# Reshaping an antibody Fv against a Clan AA aspartic protease

The target is a Clan AA aspartic protease from Candidatus Gottesmanbacteria.

Target sequence: MIYLSASHHPHAKVHVKFNNTWSTVDCLIDTGFSSGIALPVKYLSLINERAKWRQSFELADGSLVELDVYKLSIRYADKTKIVSAIFSQGKDALLGVEFLDGYSLFLDLKNYKVSLS

Starting Fv, numbered sequentially along each chain: VH: DVQLQESGPSLVKPSQTLSLTCSVTGDSDGTFQPSWIRKFPGNRLEYMGFVYNDGRTHYNPSLKSRISITRDTSKNQYYLDLNSVTTEDTATYYCANSSLEYWGQGTLVTVSA VL: DIVLTQSPATLSVTPGNSVSLSCRASQSIGFFLHWYQQKSHESPRLLIKYIYVRVSGIPSRFSGSGSGTDFTLSINSVETEDFGMYFCQQSYDLNLTFGGGTKLEIK

Modelled complex:
């Protein structure tokens, strides 16, 4: 499901595979985020995988942070992709360009419409 | 599963270059980023540095003028060179991945005249 | 460098009792605090990542807590296999650092 929040931010509910279980995660669509998904750290306790590599990420203030990168399966509609995932102390999950690549994202803030196809 | 094995000389003379190899198996997707860590007598651990997948390096500032970490992608081998060693460089040397979740067995290197 | 101060340096315990090991950072490091065990003649083993996330295969008697600058590793009902060195490690900045360690030994 894809929708605009009360504050007009685009959201998508996607299914994320944690170990052998799919869970629904409500994600802010963030075209400024290069990886696949960013998840609150509480989800890290649900996976058995070890980190694959470390990568630098630039924060809004221009500073760099080094984060462990994981690989996770994400399902949206009838498609499944394996994407890079990071974990953070934030409350929001983010869906980034690595996941969105291959979809058409339509965002109309004039008419309050969003689609991902 | 990723497996790591350090190899190299166990004895190096002062002023020489310490050279170690980390052999990696089980990295089927090619994402391994090596780190080197050493443990001194007295149980002090020191992070030495790592290399990114794109070849950029990060070195501990205390070692920056003496350390080199390099890669031979055709062999899945990663190399540590530490120049101009002294007896203070006597330690057990470990290779690991960048998040320090996979560690090799370690190899003791003694620097002695 | 971010300094991690572990206390106590040595902790003597009778098997079956519970213990807490302290790690204090010289600055706030968010959730970027990890715990390792190292037994004699072994490589370090990651126990806990990101303050409280137990690595697969680590017994549930190990747990982590804390925030900011003050972190704790707890071991409920210590077993004889738990004796050895314990290190905290930060990944907040690029120059990773370790604490000085706590030796857990039989009383």
């Amino acid at each position: 499901m894809i929708y605009l929040s009360a504050s007009h931010h685009p959201h998508a509910k996607v299914h994320v595979k944690f170990n052998n279980t799919w869970s629904t995660v409500d994600c802010l669509i963030d075209t400024g985020f290069s990886s696949g998904i960013a998840l609150p750290v509480k989800y890290l306790s649900l996976i058995n995988e070890r980190a694959k590599w470390r990568q630098s990420f630039e924060l809004a203030d221009g500073s760099l942070v080094e984060l462990d990168v994981y690989k996770l399966s994400i399902r949206y509609a009838d498609k499944t992709k394996i994407v890079s995932a990071i974990f953070s102390q934030g409350k929001d999950a983010l869906l980034g360009v690595e996941f969105l690549d291959g979809y058409s994202l339509f965002l109309d803030l004039k008419n309050y419409k969003v689609s991902l196809s | 599963d990723v497996q790591l094995q350090e190899s190299g000389p166990s004895l190096v003379k002062p002023s020489q270059t310490l050279s170690l190899t980390c052999s990696v198996t089980g990295d089927s997707d090619g994402t391994f980023q090596p780190s080197w860590i050493r443990k001194f007598p007295g149980n002090r651990l020191e992070y030495m540095g790592f290399v990114y997948n794109d070849g950029r390096t990060h070195y501990n500032p205390s070692l920056k003028s003496r350390i080199s970490i390099t890669r031979d992608t055709s062999k899945n081998q990663y190399y540590l060179d530490l120049n101009s060693v002294t007896t203070e460089d006597t330690a057990t040397y470990y290779c690991a991945n960048s998040s320090l979740e996979y560690w090799g067995q370690g190899t003791l290197v003694t620097v002695s005249a | 460098d971010i300094v991690l101060t572990q206390s106590p340096a040595t902790l003597s315990v009778t098997p079956g009792n519970s213990v807490s090991l302290s790690c204090r950072a010289s600055q706030s490091i968010g959730f970027f605090l990890h715990w390792y065990q190292q037994k004699s003649h072994e490589s370090p083993r990651l126990l806990i990542k990101y303050i409280y996330v137990r690595v697969s295969g680590i017994p549930s008697r190990f747990s982590g807590s804390g925030s900011g600058t003050d972190f704790t590793l707890s071991i409920n009902s210590v077993e004889t296999e738990d004796f050895g060195m314990y290190f905290c490690q930060q990944s907040y900045d690029l120059n990773l650092t370790f604490g000085g360690g706590t030796k857990l030994e039989i009383k």

All structures and binding outcomes here are computed predictions, not measurements.

## Light-chain CDR2 and the base of heavy-chain CDR3

The first candidate changes light-chain Tyr52 to Phe and is predicted to bind more tightly. The tyrosine only grazes target Val41 and Lys42, whereas phenylalanine settles against Val41. Without its hydroxyl, the ring may sit more comfortably beside that nonpolar side chain. This becomes the best design so far.

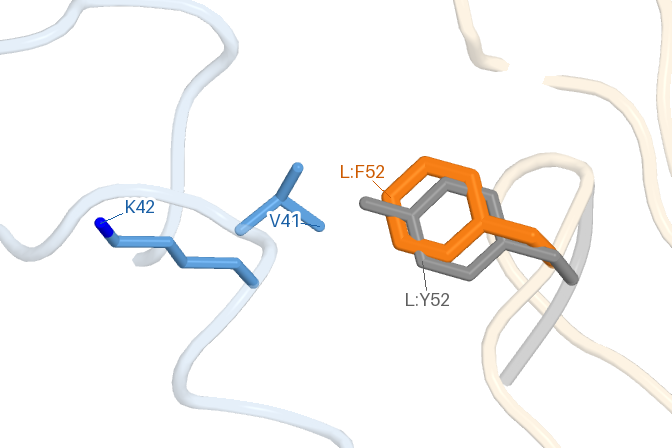
Light-chain Tyr52 to Phe near target Val41 and Lys42, with the old side chain gray, the new one orange and target residues blue. The close-ups each come from a single predicted structure, whose polar contacts are dashed; the text follows the consensus of the predictions, so the two can differ.

Changing heavy-chain Glu101 to Asp together with light-chain Tyr92 to Arg is expected to help, and both replacements are kept. Asp101 preserves the hydrogen bonds to target Arg50 and the Ala51 backbone, but no longer holds a negative charge close to target Asp68. That aspartate gains a hydrogen bond from heavy-chain Ser99 and a salt bridge with light-chain Lys49. Reduced repulsion is a plausible explanation, though light-chain position 92 could contribute despite making no steady contact in either form.

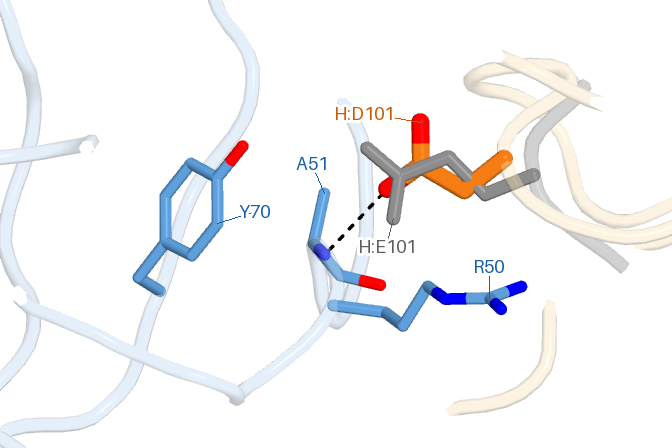
Heavy-chain Glu101 to Asp, with target Arg50, Ala51 and Tyr70.

With light-chain Tyr50 to Glu, the Fv is predicted to bind far more weakly, so the tyrosine stays. It lies against target Val41 and Leu44 and hydrogen-bonds to Asp68, while the glutamate variant cannot be placed reliably on the target. Glutamate probably covers the hydrophobic patch poorly and repels Asp68.

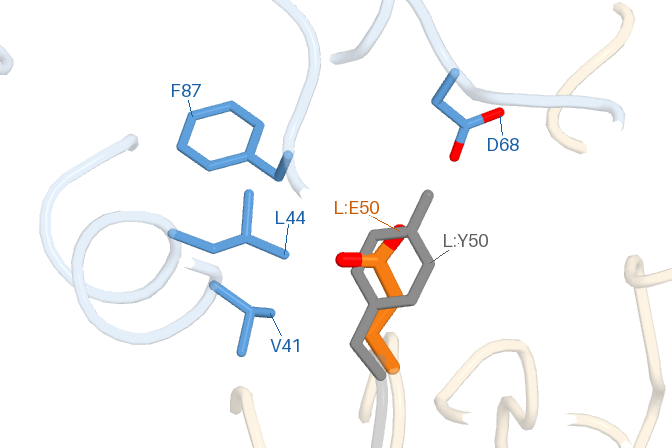
Light-chain Tyr50 to Glu, with target Val41, Leu44, Asp68 and Phe87.

## Around target Glu66

The next candidate combines heavy-chain Pro34 to Ala, light-chain Phe52 back to Tyr, and light-chain Leu94 to Ile. It is predicted to bind more tightly and becomes the best design so far. Position 34 has no steady target contact before or after, Ile94 rests on target Glu66 as leucine did, and Tyr52 returns to skimming target Val41 and Lys42. These contacts do not explain the gain.

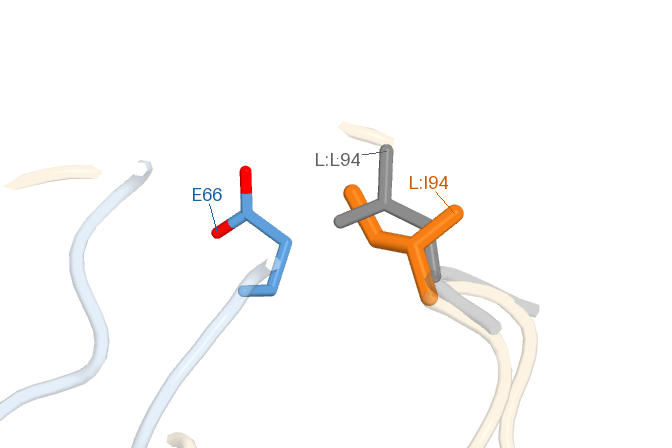
Light-chain Leu94 to Ile beside target Glu66.

Heavy-chain Tyr52 to Thr plus heavy-chain Asp101 to Ile is expected to hurt badly and is dropped. Tyr52 hydrogen-bonds to target Glu66, while Asp101 lies against target Arg50 and bonds to the Ala51 backbone. No dependable complex emerges for the variant. Threonine may be too short to reach, and isoleucine has no polar side chain, but their effects cannot be separated.

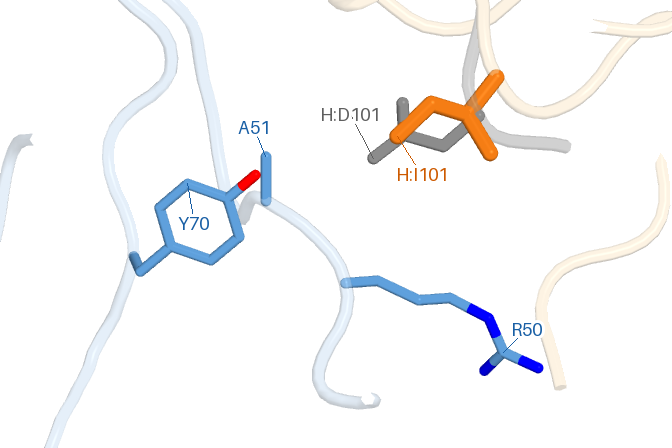
Heavy-chain Asp101 to Ile, with target Arg50, Ala51 and Tyr70.

## The light-chain aromatics and heavy-chain CDR3 serines

Light-chain Phe31 to Leu, in CDR1, is predicted to be very harmful and is not kept. The ring spans target Val41, Ser88 and Gln89, but leucine reaches only Gln89. Farther away, heavy-chain Asp101 loses its bond to target Ala51, light-chain Lys49 its salt bridge with target Asp68, and light-chain Ser56 its contact with target Asn48. A broad ring here may help seat the whole Fv.

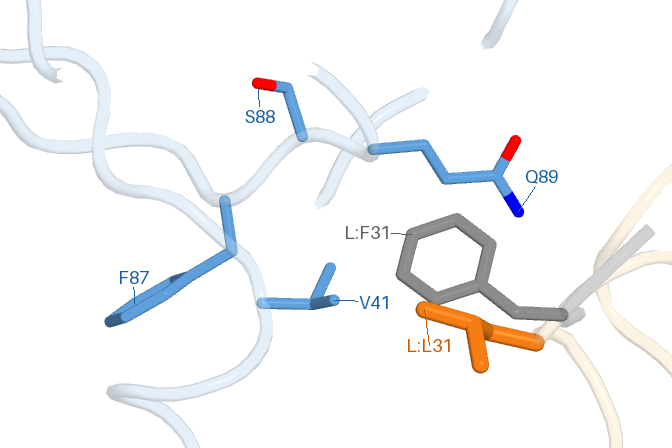
Light-chain Phe31 to Leu, with target Val41, Phe87, Ser88 and Gln89.

A candidate carrying heavy-chain Ser98 to Tyr and light-chain Tyr50 to Leu is predicted to bind much more weakly and is discarded. Ser98 sits against target Arg54 and hydrogen-bonds to its backbone, and Tyr50 engages target Val41, Leu44 and Asp68. The variant's placement is uncertain. A ring may crowd the serine's site, leucine may be an inadequate substitute for tyrosine, or both.

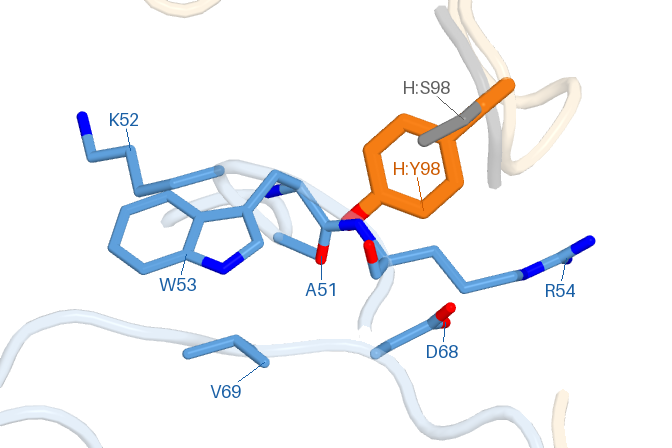
Heavy-chain Ser98 to Tyr, with target Ala51, Lys52, Trp53, Arg54, Asp68 and Val69.

Together, heavy-chain Ser99 to Thr, light-chain Phe31 to Ser and light-chain Phe32 to Trp are expected to hurt severely, and none is retained. Beforehand, Ser99 bonds to target Asp68, Phe31 covers target Val41, Ser88 and Gln89, and Phe32 meets target Leu67. Afterward there is no trustworthy arrangement to inspect. Losing the Phe31 ring is a likely contributor, given the leucine result, though the added bulk at the other positions could also matter.

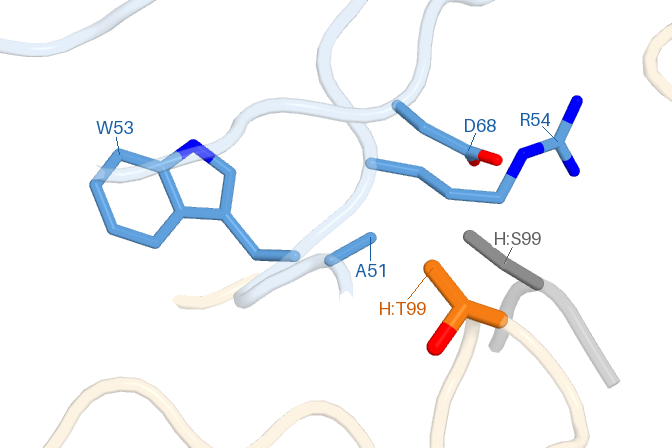
Heavy-chain Ser99 to Thr, with target Ala51, Trp53, Arg54 and Asp68.

Pairing light-chain Phe32 to Tyr with light-chain Tyr50 to Arg is predicted to be very harmful, so the best design so far stands. The original rings cover target Leu67, Val41 and Leu44, and the variant finds no convincing fit. Arginine could in principle pair with target Asp68, but that may not compensate for the ring it displaces. The hydroxyl added at position 32 is not tested alone.

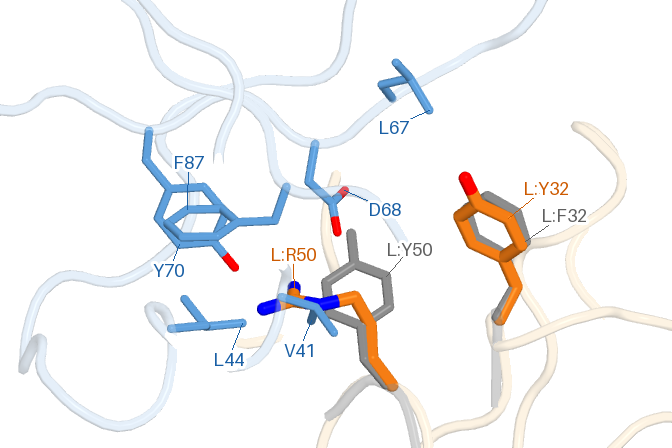
Light-chain Tyr50 to Arg and Phe32 to Tyr, overlaid on the earlier design's pose, with target Val41, Leu44, Leu67, Asp68, Tyr70 and Phe87.

## Along target Arg50 to Arg54

With heavy-chain Thr31 to Ile and light-chain Ser91 to Trp, the Fv is predicted to bind more weakly, and neither replacement is kept. Ile31 touches target Trp53 as threonine did. Trp91, in CDR3, presses against target Arg54, which serine hardly reached, but heavy-chain Asp101 loses its bond to the target Ala51 backbone. Extra bulk may shift the interface, so a new contact need not be a gain.

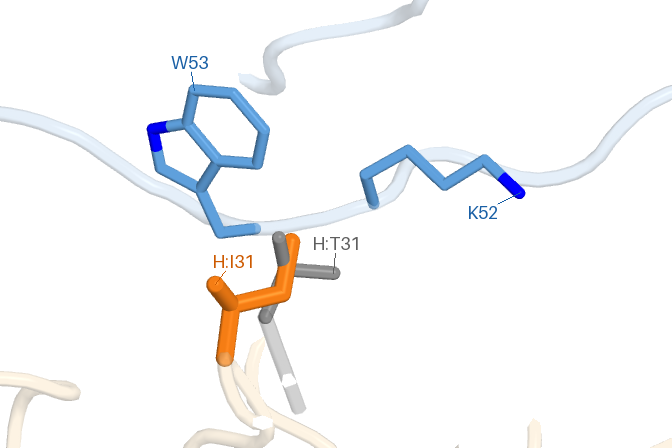
Heavy-chain Thr31 to Ile beside target Lys52 and Trp53.

Heavy-chain Asp29 to Ser with heavy-chain Asp101 to Ala is expected to hurt greatly and is set aside. Asp29 only brushes target Lys52, whereas Asp101 contacts target Arg50 and Ala51. The variant has no reliable bound structure. Both replacements remove negative charge beside basic target residues, and the closer involvement of Asp101 makes it the likelier cause.

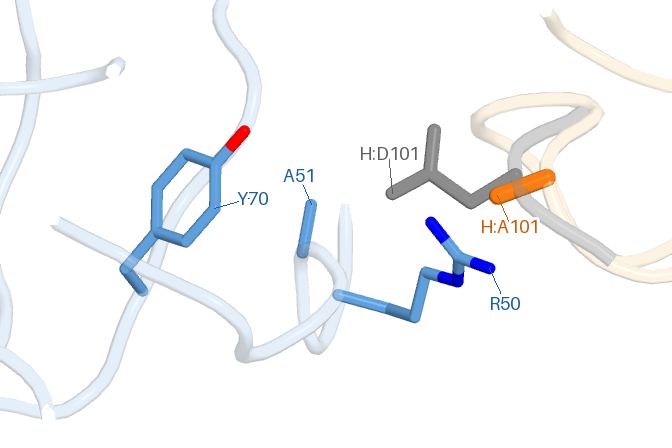
Heavy-chain Asp101 to Ala, with target Arg50, Ala51 and Tyr70.

Heavy-chain Phe50 to Trp with light-chain Ser91 to Asp is predicted to be helpful, and both carry forward. The larger Trp50, in CDR2, reaches target Glu66, where phenylalanine made no steady contact. Asp91 forms a salt bridge with target Arg54, although it also sits near the like-charged Asp68.

Hydrogen bonds disappear between heavy-chain Ser98 and target Arg54, heavy-chain Asp101 and target Ala51, and light-chain Tyr50 and target Asp68. The new packing and charge pairing apparently outweigh these losses, but neither replacement can be credited alone.

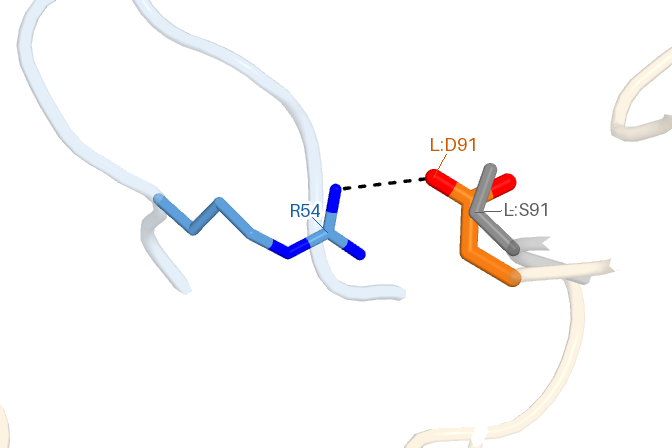
Light-chain Ser91 to Asp beside target Arg54.

Heavy-chain Tyr102 to Gly is predicted to be harmless but brings no clear gain, so tyrosine stays. Its ring leans on target Arg50, which glycine scarcely touches. Meanwhile, the backbone of heavy-chain Val2 bonds to that arginine, and heavy-chain Asp101 regains its bond to target Ala51. These may offset the lost packing.

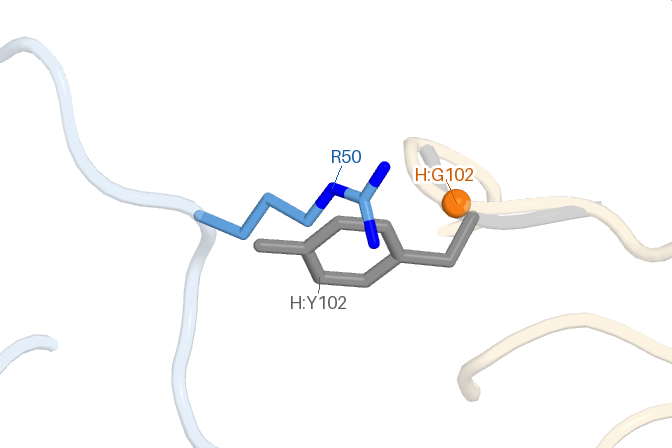
Heavy-chain Tyr102 to Gly beside target Arg50.

## Light-chain CDR1 beside target Phe87

Changing light-chain Phe31 to Tyr leaves predicted binding about the same and is not adopted. Tyrosine keeps the contacts with target Val41, Ser88 and Gln89 and adds a hydrogen bond to the Phe87 backbone, while light-chain Val53 gains contact with target Val41. Set beside the leucine result, this suggests that the ring is what matters. The new bond may merely repay the cost of taking a hydroxyl out of water.

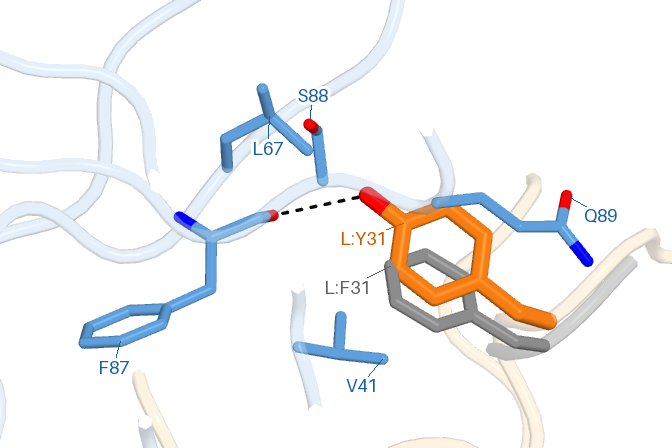
Light-chain Phe31 to Tyr, with target Val41, Leu67, Phe87, Ser88 and Gln89.

## Between target Arg50 and Asp68

The combination of heavy-chain Ser98 to Asp, heavy-chain Asp101 to Trp and light-chain Lys49 to Gly is expected to hurt severely and is rejected. In the best design so far, Ser98 touches target Arg54, Asp101 forms a salt bridge with target Arg50, and the framework residue Lys49 forms another with target Asp68. The variant cannot be positioned with confidence. Removing the charges behind those bridges is a plausible cause, though the individual effects are unknown.

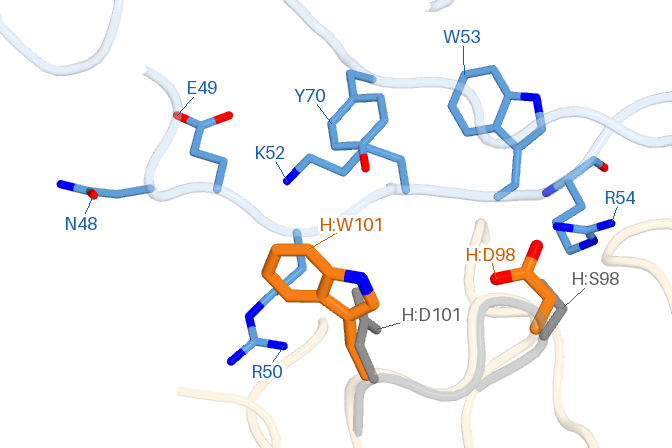
Heavy-chain Asp101 to Trp and Ser98 to Asp, overlaid on the earlier design's pose, with target Asn48, Glu49, Arg50, Lys52, Trp53, Arg54 and Tyr70.

Heavy-chain Asp101 to Glu plus light-chain Tyr52 to Phe is expected to make little difference, and the design stays as it is. Glu101 keeps its packing and backbone hydrogen bond with target Arg50, trades the salt bridge for a bond to Ala51, and brings its charge near Asp68. Phe52 rests on target Val41, and light-chain Lys49 gains a bond to target Tyr70. Either acid seems workable in this setting, although the two replacements could be offsetting each other.

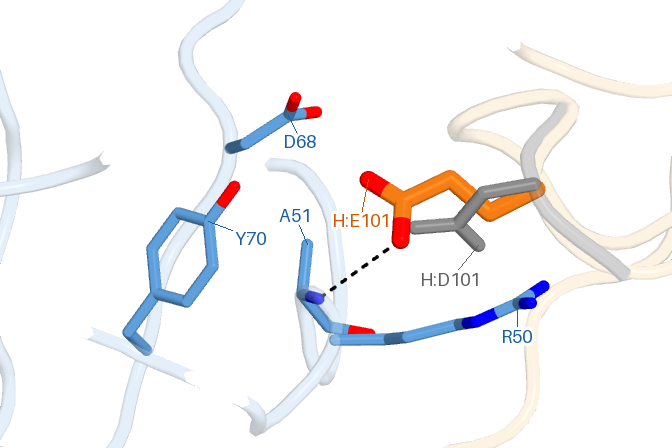
Heavy-chain Asp101 to Glu, with target Arg50, Ala51, Asp68 and Tyr70.

A candidate with heavy-chain Asn53 to Gln, heavy-chain Ser99 to Pro and light-chain Phe32 to Trp is predicted to bind far more weakly and is dropped. Asn53 only grazes target Trp53, but Ser99 bonds to target Asp68 and Phe32 covers target Val65 and Leu67. The new contacts are too uncertain to read. Proline removes a hydroxyl and constrains the loop, while tryptophan may be too large for its site.

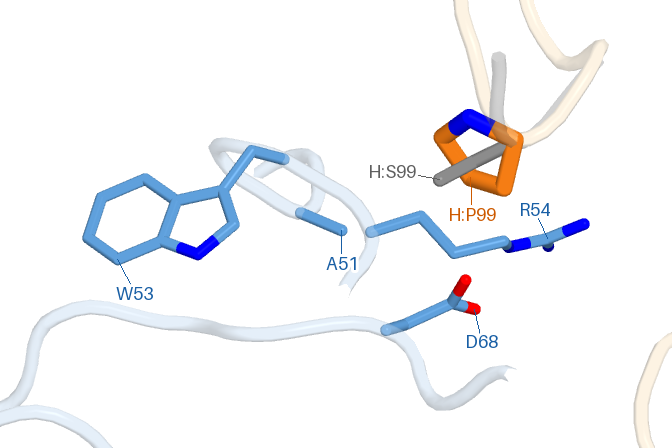
Heavy-chain Ser99 to Pro, with target Ala51, Trp53, Arg54 and Asp68.

Heavy-chain Thr31 to Ser with heavy-chain Asp101 to His is predicted to be harmful and is not kept. Ser31 still touches target Trp53. His101 stays against target Arg50 but loses the salt bridge and backbone hydrogen bond. Heavy-chain Asn97 and Ser99 now bond to the target Ala51 backbone, and Ser99 lets go of target Asp68. The missing negative charge and this rearrangement probably contribute to the decline.

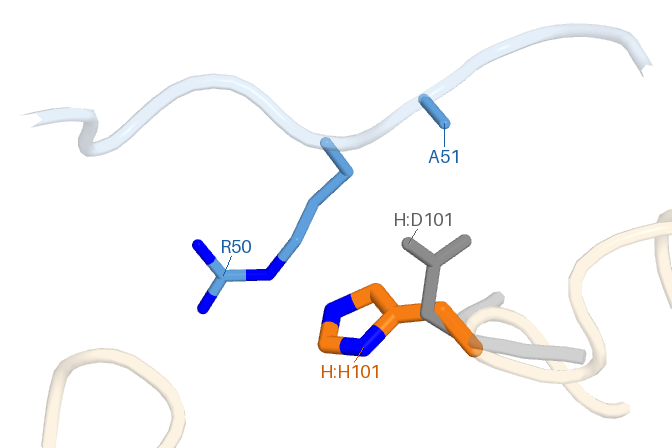
Heavy-chain Asp101 to His, with target Arg50 and Ala51.

## The whole interface

The best design overall is the candidate that introduces heavy-chain Phe50 to Trp and light-chain Ser91 to Asp. It also carries heavy-chain Pro34 to Ala and Glu101 to Asp, and light-chain Tyr92 to Arg and Leu94 to Ile. It is predicted to bind far more tightly than the starting Fv, with a confidently modelled interface.

Final Fv: VH: DVQLQESGPSLVKPSQTLSLTCSVTGDSDGTFQASWIRKFPGNRLEYMGWVYNDGRTHYNPSLKSRISITRDTSKNQYYLDLNSVTTEDTATYYCANSSLDYWGQGTLVTVSA VL: DIVLTQSPATLSVTPGNSVSLSCRASQSIGFFLHWYQQKSHESPRLLIKYIYVRVSGIPSRFSGSGSGTDFTLSINSVETEDFGMYFCQQDRDINLTFGGGTKLEIK

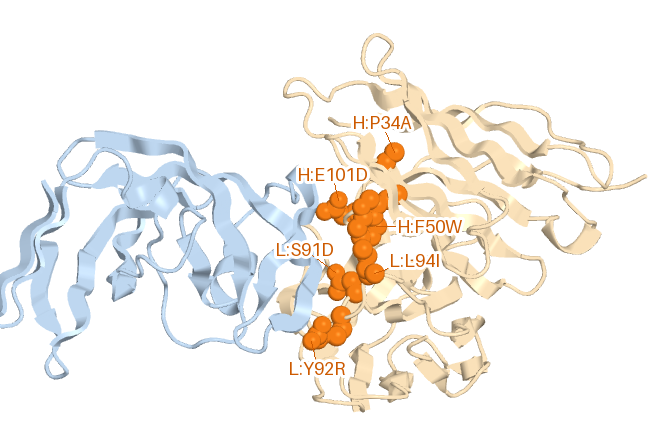
The whole final complex, with the target pale blue, the binder pale orange and side chains that differ from the start as orange spheres.

On the light chain, the predictions favor aromatic rings over the target's hydrophobic surface. Position 31 takes Phe or Tyr against target Val41, Ser88 and Gln89, and Tyr50 covers target Val41 and Leu44. Phe32 is worth keeping over target Val65 and Leu67, though it is only ever changed alongside other residues.

They also favor complementary charges: an acid at heavy-chain 101 for target Arg50, light-chain Lys49 for target Asp68, and light-chain Asp91 for target Arg54, the last tested together with heavy-chain Trp50 against target Glu66. Among the remaining heavy-chain contacts, small serines at 98 and 99 fit beside target Arg54 and Asp68, Tyr52 bonds to target Glu66, and Thr31 and Gln33 rest on target Trp53. Heavy-chain 102 tolerates losing its ring, and light-chain 52 appears to accept Phe or Tyr.

The clearest things to avoid, each predicted to be very harmful alone, are leucine at light-chain 31 and glutamate at light-chain 50. Combinations that remove the acid at heavy-chain 101, or put bulkier or more rigid residues at heavy-chain 98 or 99, are also consistently predicted to bind more weakly.